Our target is a conserved protein from Micromonospora sediminicola that contains a Zn-ribbon-like motif, and the sequence we use may be just one domain of it.

Target sequence: MTSPHQAALLAAAALVNMTDSEHDHLSDEAALENLLRTIDWWTEADCGLSDLCALRSLRHRLRALWPGSEAVAVSVVNQLLHKFDALPQMVRDGGTENYRLELLAPDGSVAAQLAIRTSMAVADLVQRGELHRLRLCARPECREVMVDLSRNGSKKFCAGRCGNRAAVAAYRARNASSGAVGDICRSGRHPARDIDP

We approach it with a helical minibinder of 81 residues.

Starting binder: MSFKEFVEKLADLLKDNDELKELYKEREFDNLYGLALKILIKNGVSVEELSKLSFDEIDEDEDNAYDKFVELVDEAIEERQ

The site is mostly helical. One stretch of the target, from C53 to A64, presents H60, R61 and R63. Another offers the small hydrophobic residues A71, V72 and V74, followed by N78, Q79 and K83. A nearby loop contributes R143.

All the structures and effects on binding we will discuss are computed, with none measured in an experiment. Each variant is compared with the parent, meaning the best design up to that point, and every change is made in the binder.

## D30Q and F55D

Compared with the parent, D30Q with F55D is predicted to bind far worse, and the complex has no reliable pose. In the parent, D30 on the binder's third helix lies against the target's H60 and R63, while F55, in a loop, rests on the target's R61. Glutamine removes a negative charge from a basic neighborhood, and aspartate removes an aromatic surface that can lie along an arginine. Either loss could matter. We keep the parent.

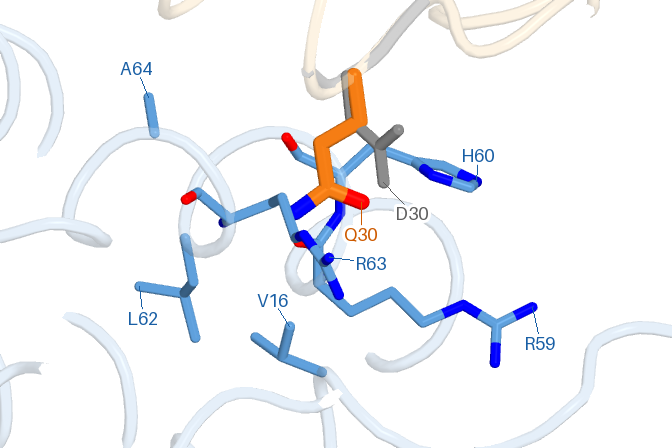
D30Q is shown on the parent's pose near the target's H60 and R63, with the old side chain gray, the new one orange and target residues blue. In every panel, a dashed line is a polar contact in that particular model; the description keeps to bonds found in a majority of the models.

## D30K and D63G

As for D30K with D63G, we expect a far looser hold on the target, again without a trustworthy placement. Lysine brings a positive charge to the spot beside the target's H60 and R63, where repulsion is plausible. Meanwhile the binder's D63, a loop residue touching the target's C53, gives up its side chain for the flexibility of glycine. We cannot separate these effects, and neither change is kept.

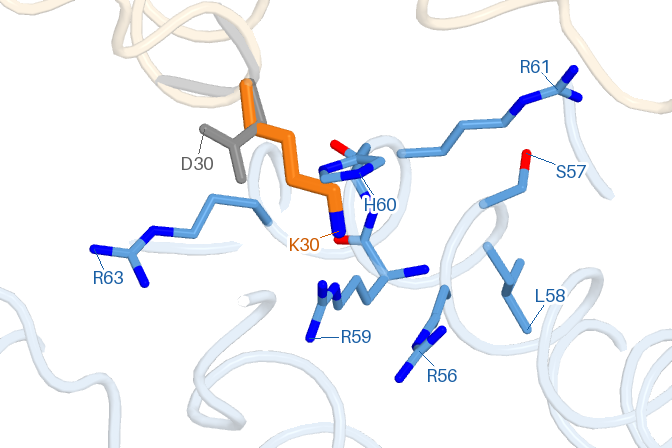
D30K is laid onto the parent's pose, with the target's R59, H60, R61 and R63 among the residues drawn.

## I41V and V47I

Here we examine I41V with V47I, and predicted binding is diminished. Both binder residues face the target's small hydrophobic patch. I41, on helix 3, reaches A71 and V72, whereas the shorter valine reaches only A71. On helix 4, isoleucine meets the same A71 and V74 that V47 did, so its extra carbon finds no new partner. Elsewhere, the binder's N31 loses its hydrogen bond to the target's R63. Shifting bulk between these positions may disturb how the binder sits, and the parent stays.

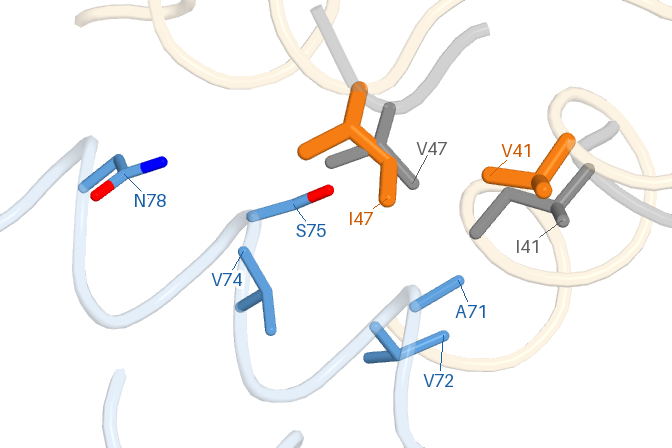
V47I and I41V are shown with the target's A71, V72 and V74.

## L37I and Y66F

For L37I with Y66F, the computed effect on binding is strongly unfavorable, and no dependable pose emerges. The parent's L37, on helix 3, contacts the target's V72, and its Y66, on helix 5, lies against the target's H60. These changes look mild on paper. But isoleucine branches close to the backbone, which alters its fit in a helix, and phenylalanine lacks the hydroxyl of tyrosine. At least one of those details seems to matter, so we leave both behind.

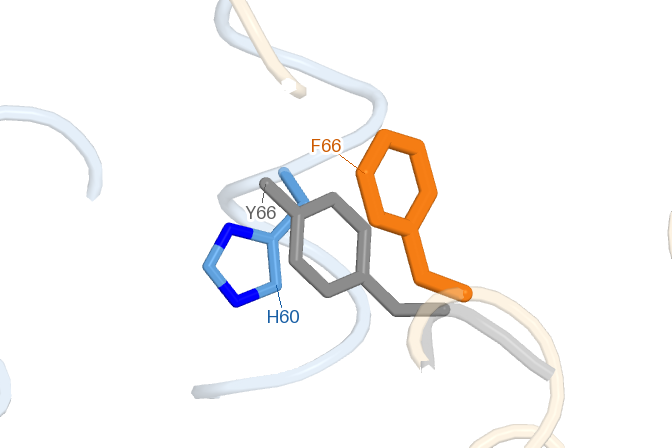
Y66F is placed on the parent's pose beside the target's H60.

## K4E and K38A

After K4E and K38A, modelled binding improves. Position 4, on the binder's first helix, has no lasting contact with the target as either lysine or glutamate. K38, on helix 3, leans on the target's V72, and alanine only grazes it. So the contacts alone do not explain the gain. Both changes make the binder more negative, which may suit a basic site, and alanine also favors a helix. We carry both forward in the new parent.

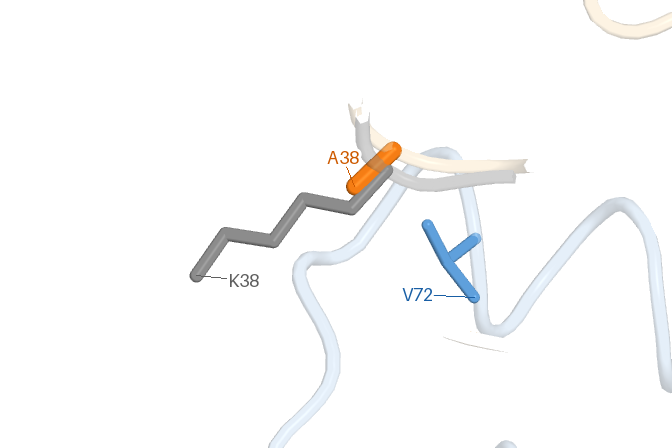
K38A is shown next to the target's V72.

## Y33W

Against this parent, Y33W is predicted to bind far worse. On helix 3, the binder's Y33 touches the target's A64 and makes a hydrogen bond to Q79. Tryptophan still touches A64 and now reaches R61, but the bond to Q79 is gone, and the binder's D56 no longer rests against the target's K83. This is a single change, so we can assign the loss to it. The likely lesson is that a larger ring cannot replace a well-placed hydroxyl. Tyrosine stays.

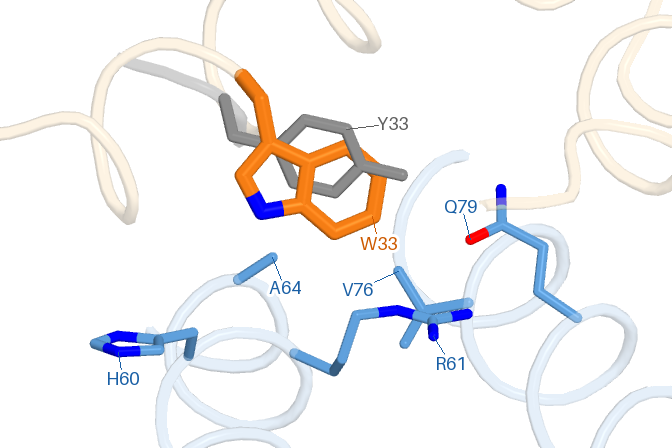
Y33W is shown with the target's H60, R61, A64, V76 and Q79.

## L37M, F55R and E62D

With L37M, F55R and E62D together, the expected grip is far looser, and the binder cannot be placed with confidence. The parent's loop residue E62 forms salt bridges with the target's R61 and K83, along with a backbone hydrogen bond to S57. Aspartate keeps the charge but shortens the reach. F55R puts an arginine where the binder meets the target's R61, and L37M offers the target's V72 a more flexible partner. Any of these could contribute, and none goes forward.

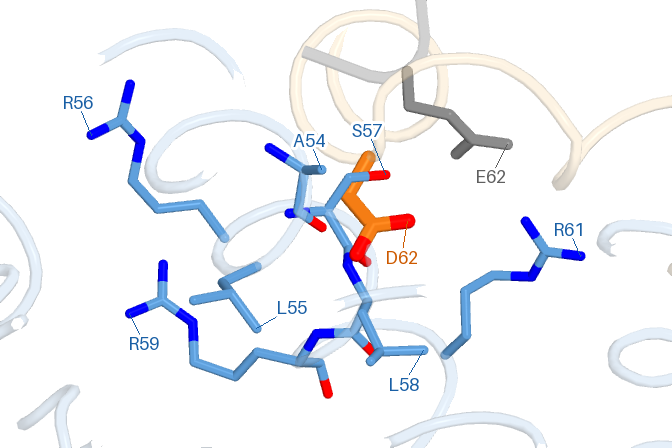
E62D is laid onto the parent's pose near the target's S57 and R61.

## D30N and E62T

Next we try D30N with E62T, and computed binding drops sharply, leaving no credible pose. In this parent, the binder's D30 hydrogen bonds to the target's H60 and also touches R63. Asparagine is similar in shape but neutral. Threonine at binder position 62 is short and uncharged, so it cannot form the salt bridges to the target's R61 and K83. Losing acidic groups on this basic face is a reasonable explanation, and we retain the parent.

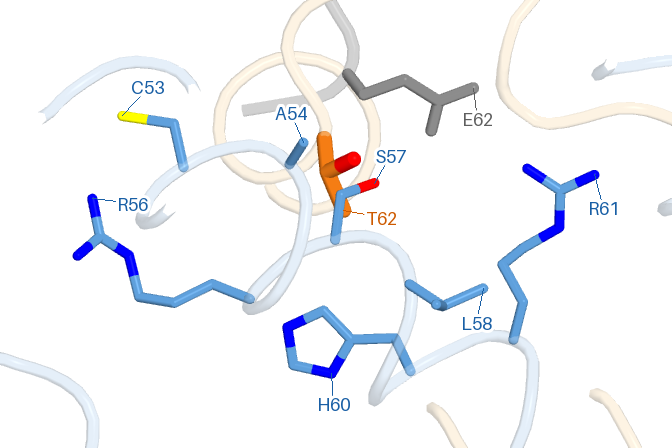
E62T appears on the parent's pose, with the target's S57, H60 and R61 nearby.

## L37A and Y66V

The pair L37A and Y66V has a very unfavorable predicted effect, and the placement becomes unreliable. Both side chains shrink. Alanine would probably fall short of the target's V72, and valine offers no ring to set against the target's H60. Size cannot be the whole story, though, because the much closer substitutions at these same positions also fared badly. We keep leucine and tyrosine.

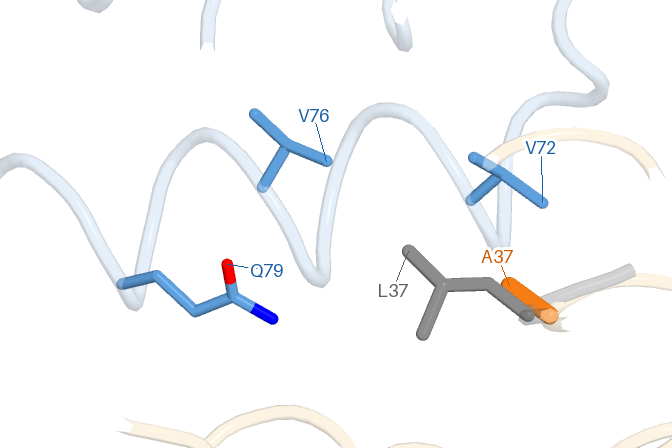
L37A is drawn on the parent's pose with the target's V72, V76 and Q79.

## L37F, L50F and L53Y

Following L37F, L50F and L53Y, modelled binding is greatly reduced, with no convincing pose. In the parent, L37 meets the target's V72, L50 on helix 4 makes a backbone hydrogen bond to the target's Q79, and the loop residue L53 just brushes Q79. Aromatic rings in place of these leucines may crowd the interface or the binder's own core, so we discard them. Every replacement of L37 has now come in a poor variant, though always alongside other changes.

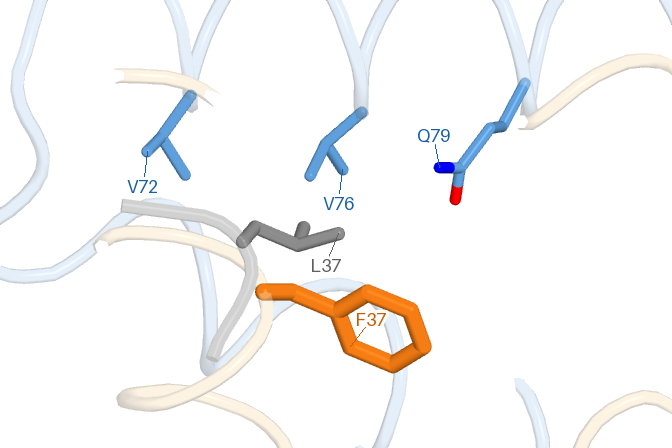
L37F is set on the parent's pose alongside the target's V72, V76 and Q79.

## L23I

Relative to the parent, L23I is predicted to bind better. L23, on the binder's second helix, makes only glancing contact with the target's R143, and isoleucine has no consistent contact at all. What we see is a shift in pose. The binder's E28 now lies against the target's R143, F29 against H60, and N31 against R63. In exchange, the binder's D30, Y33 and D56 lose their packing with the target's R63, A64 and K83, respectively. The benefit is presumably indirect, through the way the binder seats itself. This becomes our parent.

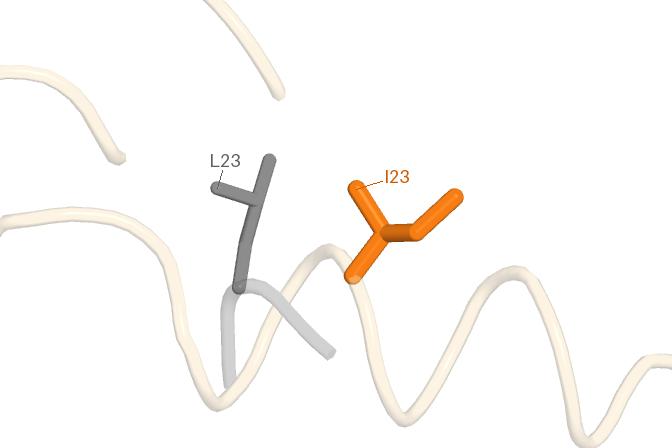
L23I is shown with the old binder laid onto the new pose, and no target residue is close enough to be drawn.

## G34S

Turning to G34S, we expect a looser hold on the target. The binder's G34, on helix 3, sits at the very edge of contact with the target's A64 and V72. Serine does settle against A64, but the packing that the binder's E28, F29 and N31 had just gained disappears. Even a small side chain here may act as a wedge, making a local contact at the expense of its neighbors. We keep glycine.

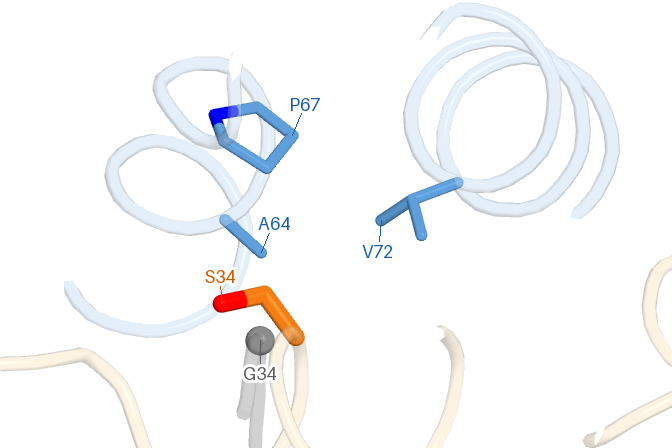
G34S is shown with the target's A64, P67 and V72.

## D30Y

Now we examine D30Y, which greatly diminishes predicted binding and leaves the pose undetermined. In the parent, the binder's D30 sits against the target's H60 and hydrogen bonds to it. Tyrosine is much larger and carries no charge. This time position 30 changes alone, and the result agrees with the earlier variants containing glutamine, lysine or asparagine there. A short acidic side chain seems to suit this spot, and aspartate remains.

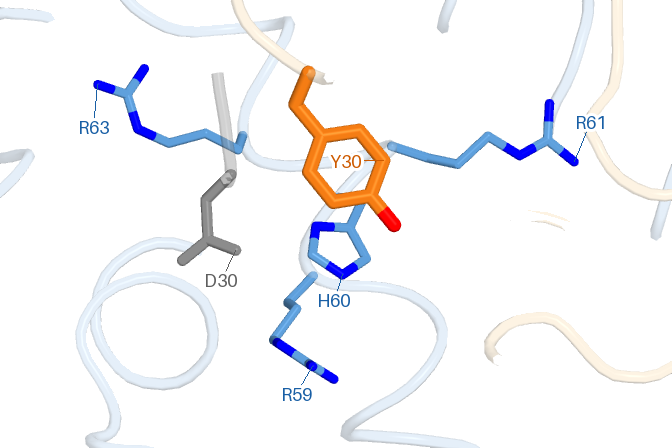
D30Y is laid onto the parent's pose beside the target's R59, H60, R61 and R63.

## L13V and N31D

For L13V with N31D, the computed effect is heavily unfavorable. Position 13, on the binder's first helix, has no stable target contact before or after. The binder's N31, on helix 3, hydrogen bonds to the target's R63, but here the pose shifts and D31 finds no regular partner. The binder's E28 loses its salt bridge to the target's R143, and its E62 loses both the bridge to R61 and its packing with K83. Valine might unsettle the binder's fold, but this variant cannot tell us which change is responsible. The parent stands.

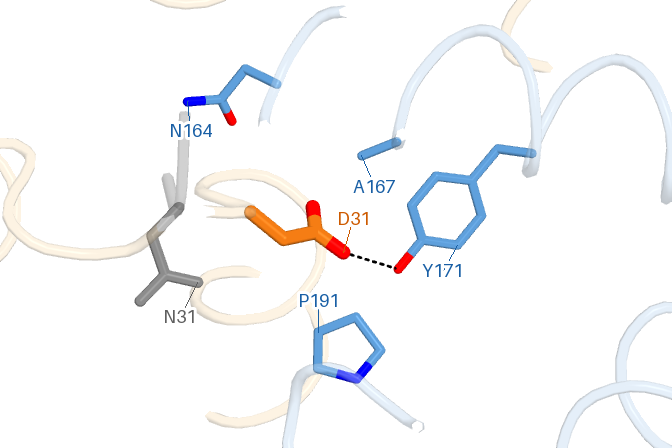
N31D is shown with the old binder laid onto the new pose, along with the target's N164, A167, Y171 and P191.

## F3M, N31D and L32T

After F3M, N31D and L32T, predicted binding improves. This time the binder's D31 forms salt bridges with the target's R63 and R143, replacing the neutral hydrogen bond of asparagine. Positions 3 and 32, on helices 1 and 3, have no sustained target contact in either form. The binder's E62 regains its backbone hydrogen bond to the target's S57, while giving up its packing there and its bridge to R61, and the binder's F29 leaves the target's H60.

An acid between arginines is an attractive explanation. Yet the previous variant also carried N31D, so any benefit apparently depends on the accompanying changes. All three go into the new parent.

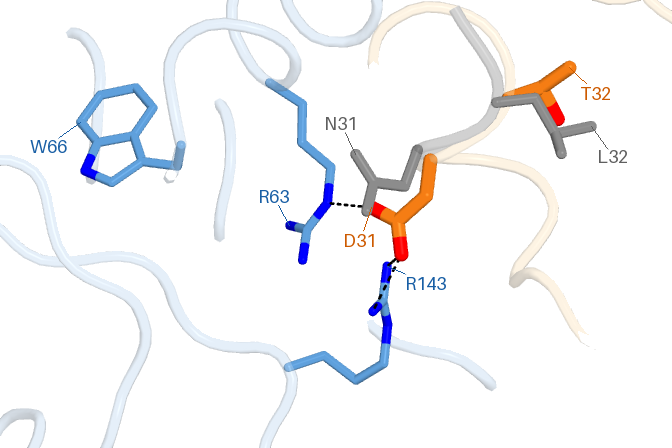
N31D and L32T are shown with the target's R63, W66 and R143.

## I23Y, A38K and S51N

Compared with that parent, the combination of I23Y, A38K and S51N is predicted to bind far worse. Tyrosine at 23, like isoleucine, makes no persistent target contact. Lysine at 38 restores contact with the target's V72, and asparagine at 51, on helix 4, keeps serine's hydrogen bond and packing with the target's N78. The pose shifts, bringing the binder's V47 to the target's S75 and its K52 to H82, while its E62 loses the backbone bond to S57.

The local contacts do not account for so large a loss. This variant does alter positions 23 and 38, both involved in earlier gains, and we keep none of it.

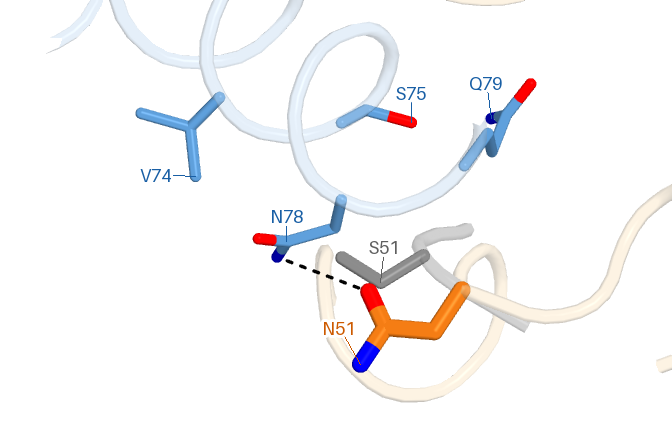
S51N is shown with the target's V74, S75, N78 and Q79.

## I41N

As for I41N, it is expected to hold the target about as well as the parent does. The binder's I41 covers the target's A71 and V72, while asparagine only skims A71. We trade a hydrophobic contact for a polar side chain at little apparent cost, which suggests that this position is tolerant. It also cautions us against blaming I41V for the earlier loss with V47I, although the parent was different then. With no gain, we keep isoleucine.

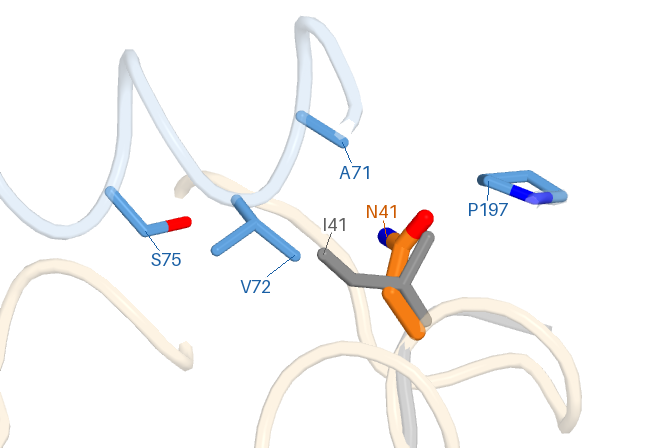
I41N is shown with the target's A71, V72, S75 and P197.

## What this target wants

The best design overall comes from the F3M, N31D and L32T variant, which also inherits K4E, K38A and L23I. It is predicted to bind far better than the starting design, and its modelled interface is a confident one.

Final binder: MSMEEFVEKLADLLKDNDELKEIYKEREFDDTYGLALAILIKNGVSVEELSKLSFDEIDEDEDNAYDKFVELVDEAIEERQ

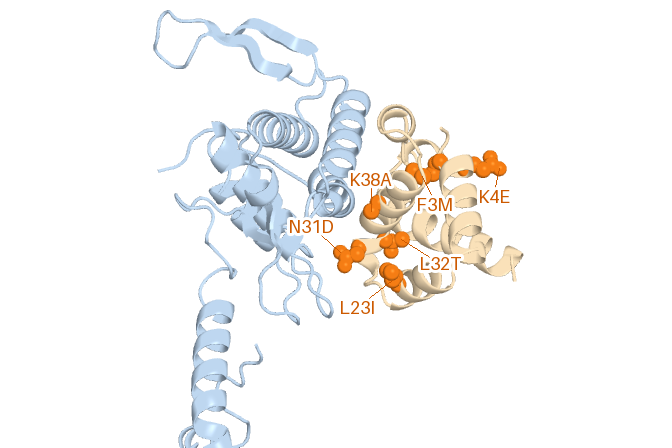
The whole final complex is shown with the target pale blue, the binder pale orange and the side chains that differ from the start as orange spheres.

The predictions favor a binder that meets this site's positive charges with acids. In the final design, the binder's D31 pairs with the target's R63 and R143, its E28 lies against R143, and its D56 and E62 pair with K83, with E62 also making a backbone hydrogen bond to S57. Aspartate is favored at binder position 30 as well, although it is not among the final model's clear contacts.

Along helix 3, the predictions favor tyrosine at 33 for its hydrogen bond to the target's Q79, glycine at 34 for a close approach, and leucine at 37 against the target's V72. The binder's V47 meets A71 and V74 on the target, its S51 bonds to N78, and its L50 backbone bonds to Q79. The binder's rings at F55 and Y66 rest on the target's R61 and H60. The evidence for positions 37, 47, 50, 51, 55, 62 and 66 comes only from combined changes, so we hold it more loosely. Position 41 appears forgiving, while isoleucine at 23 seems to help indirectly.

What the predictions discourage is extra bulk at binder positions 30, 33 and 34, and probably the loss of acids or the addition of positive charge opposite the target's basic residues. They also warn against judging a change by a new local contact, since tryptophan at 33 and serine at 34 each make one while predicted binding falls.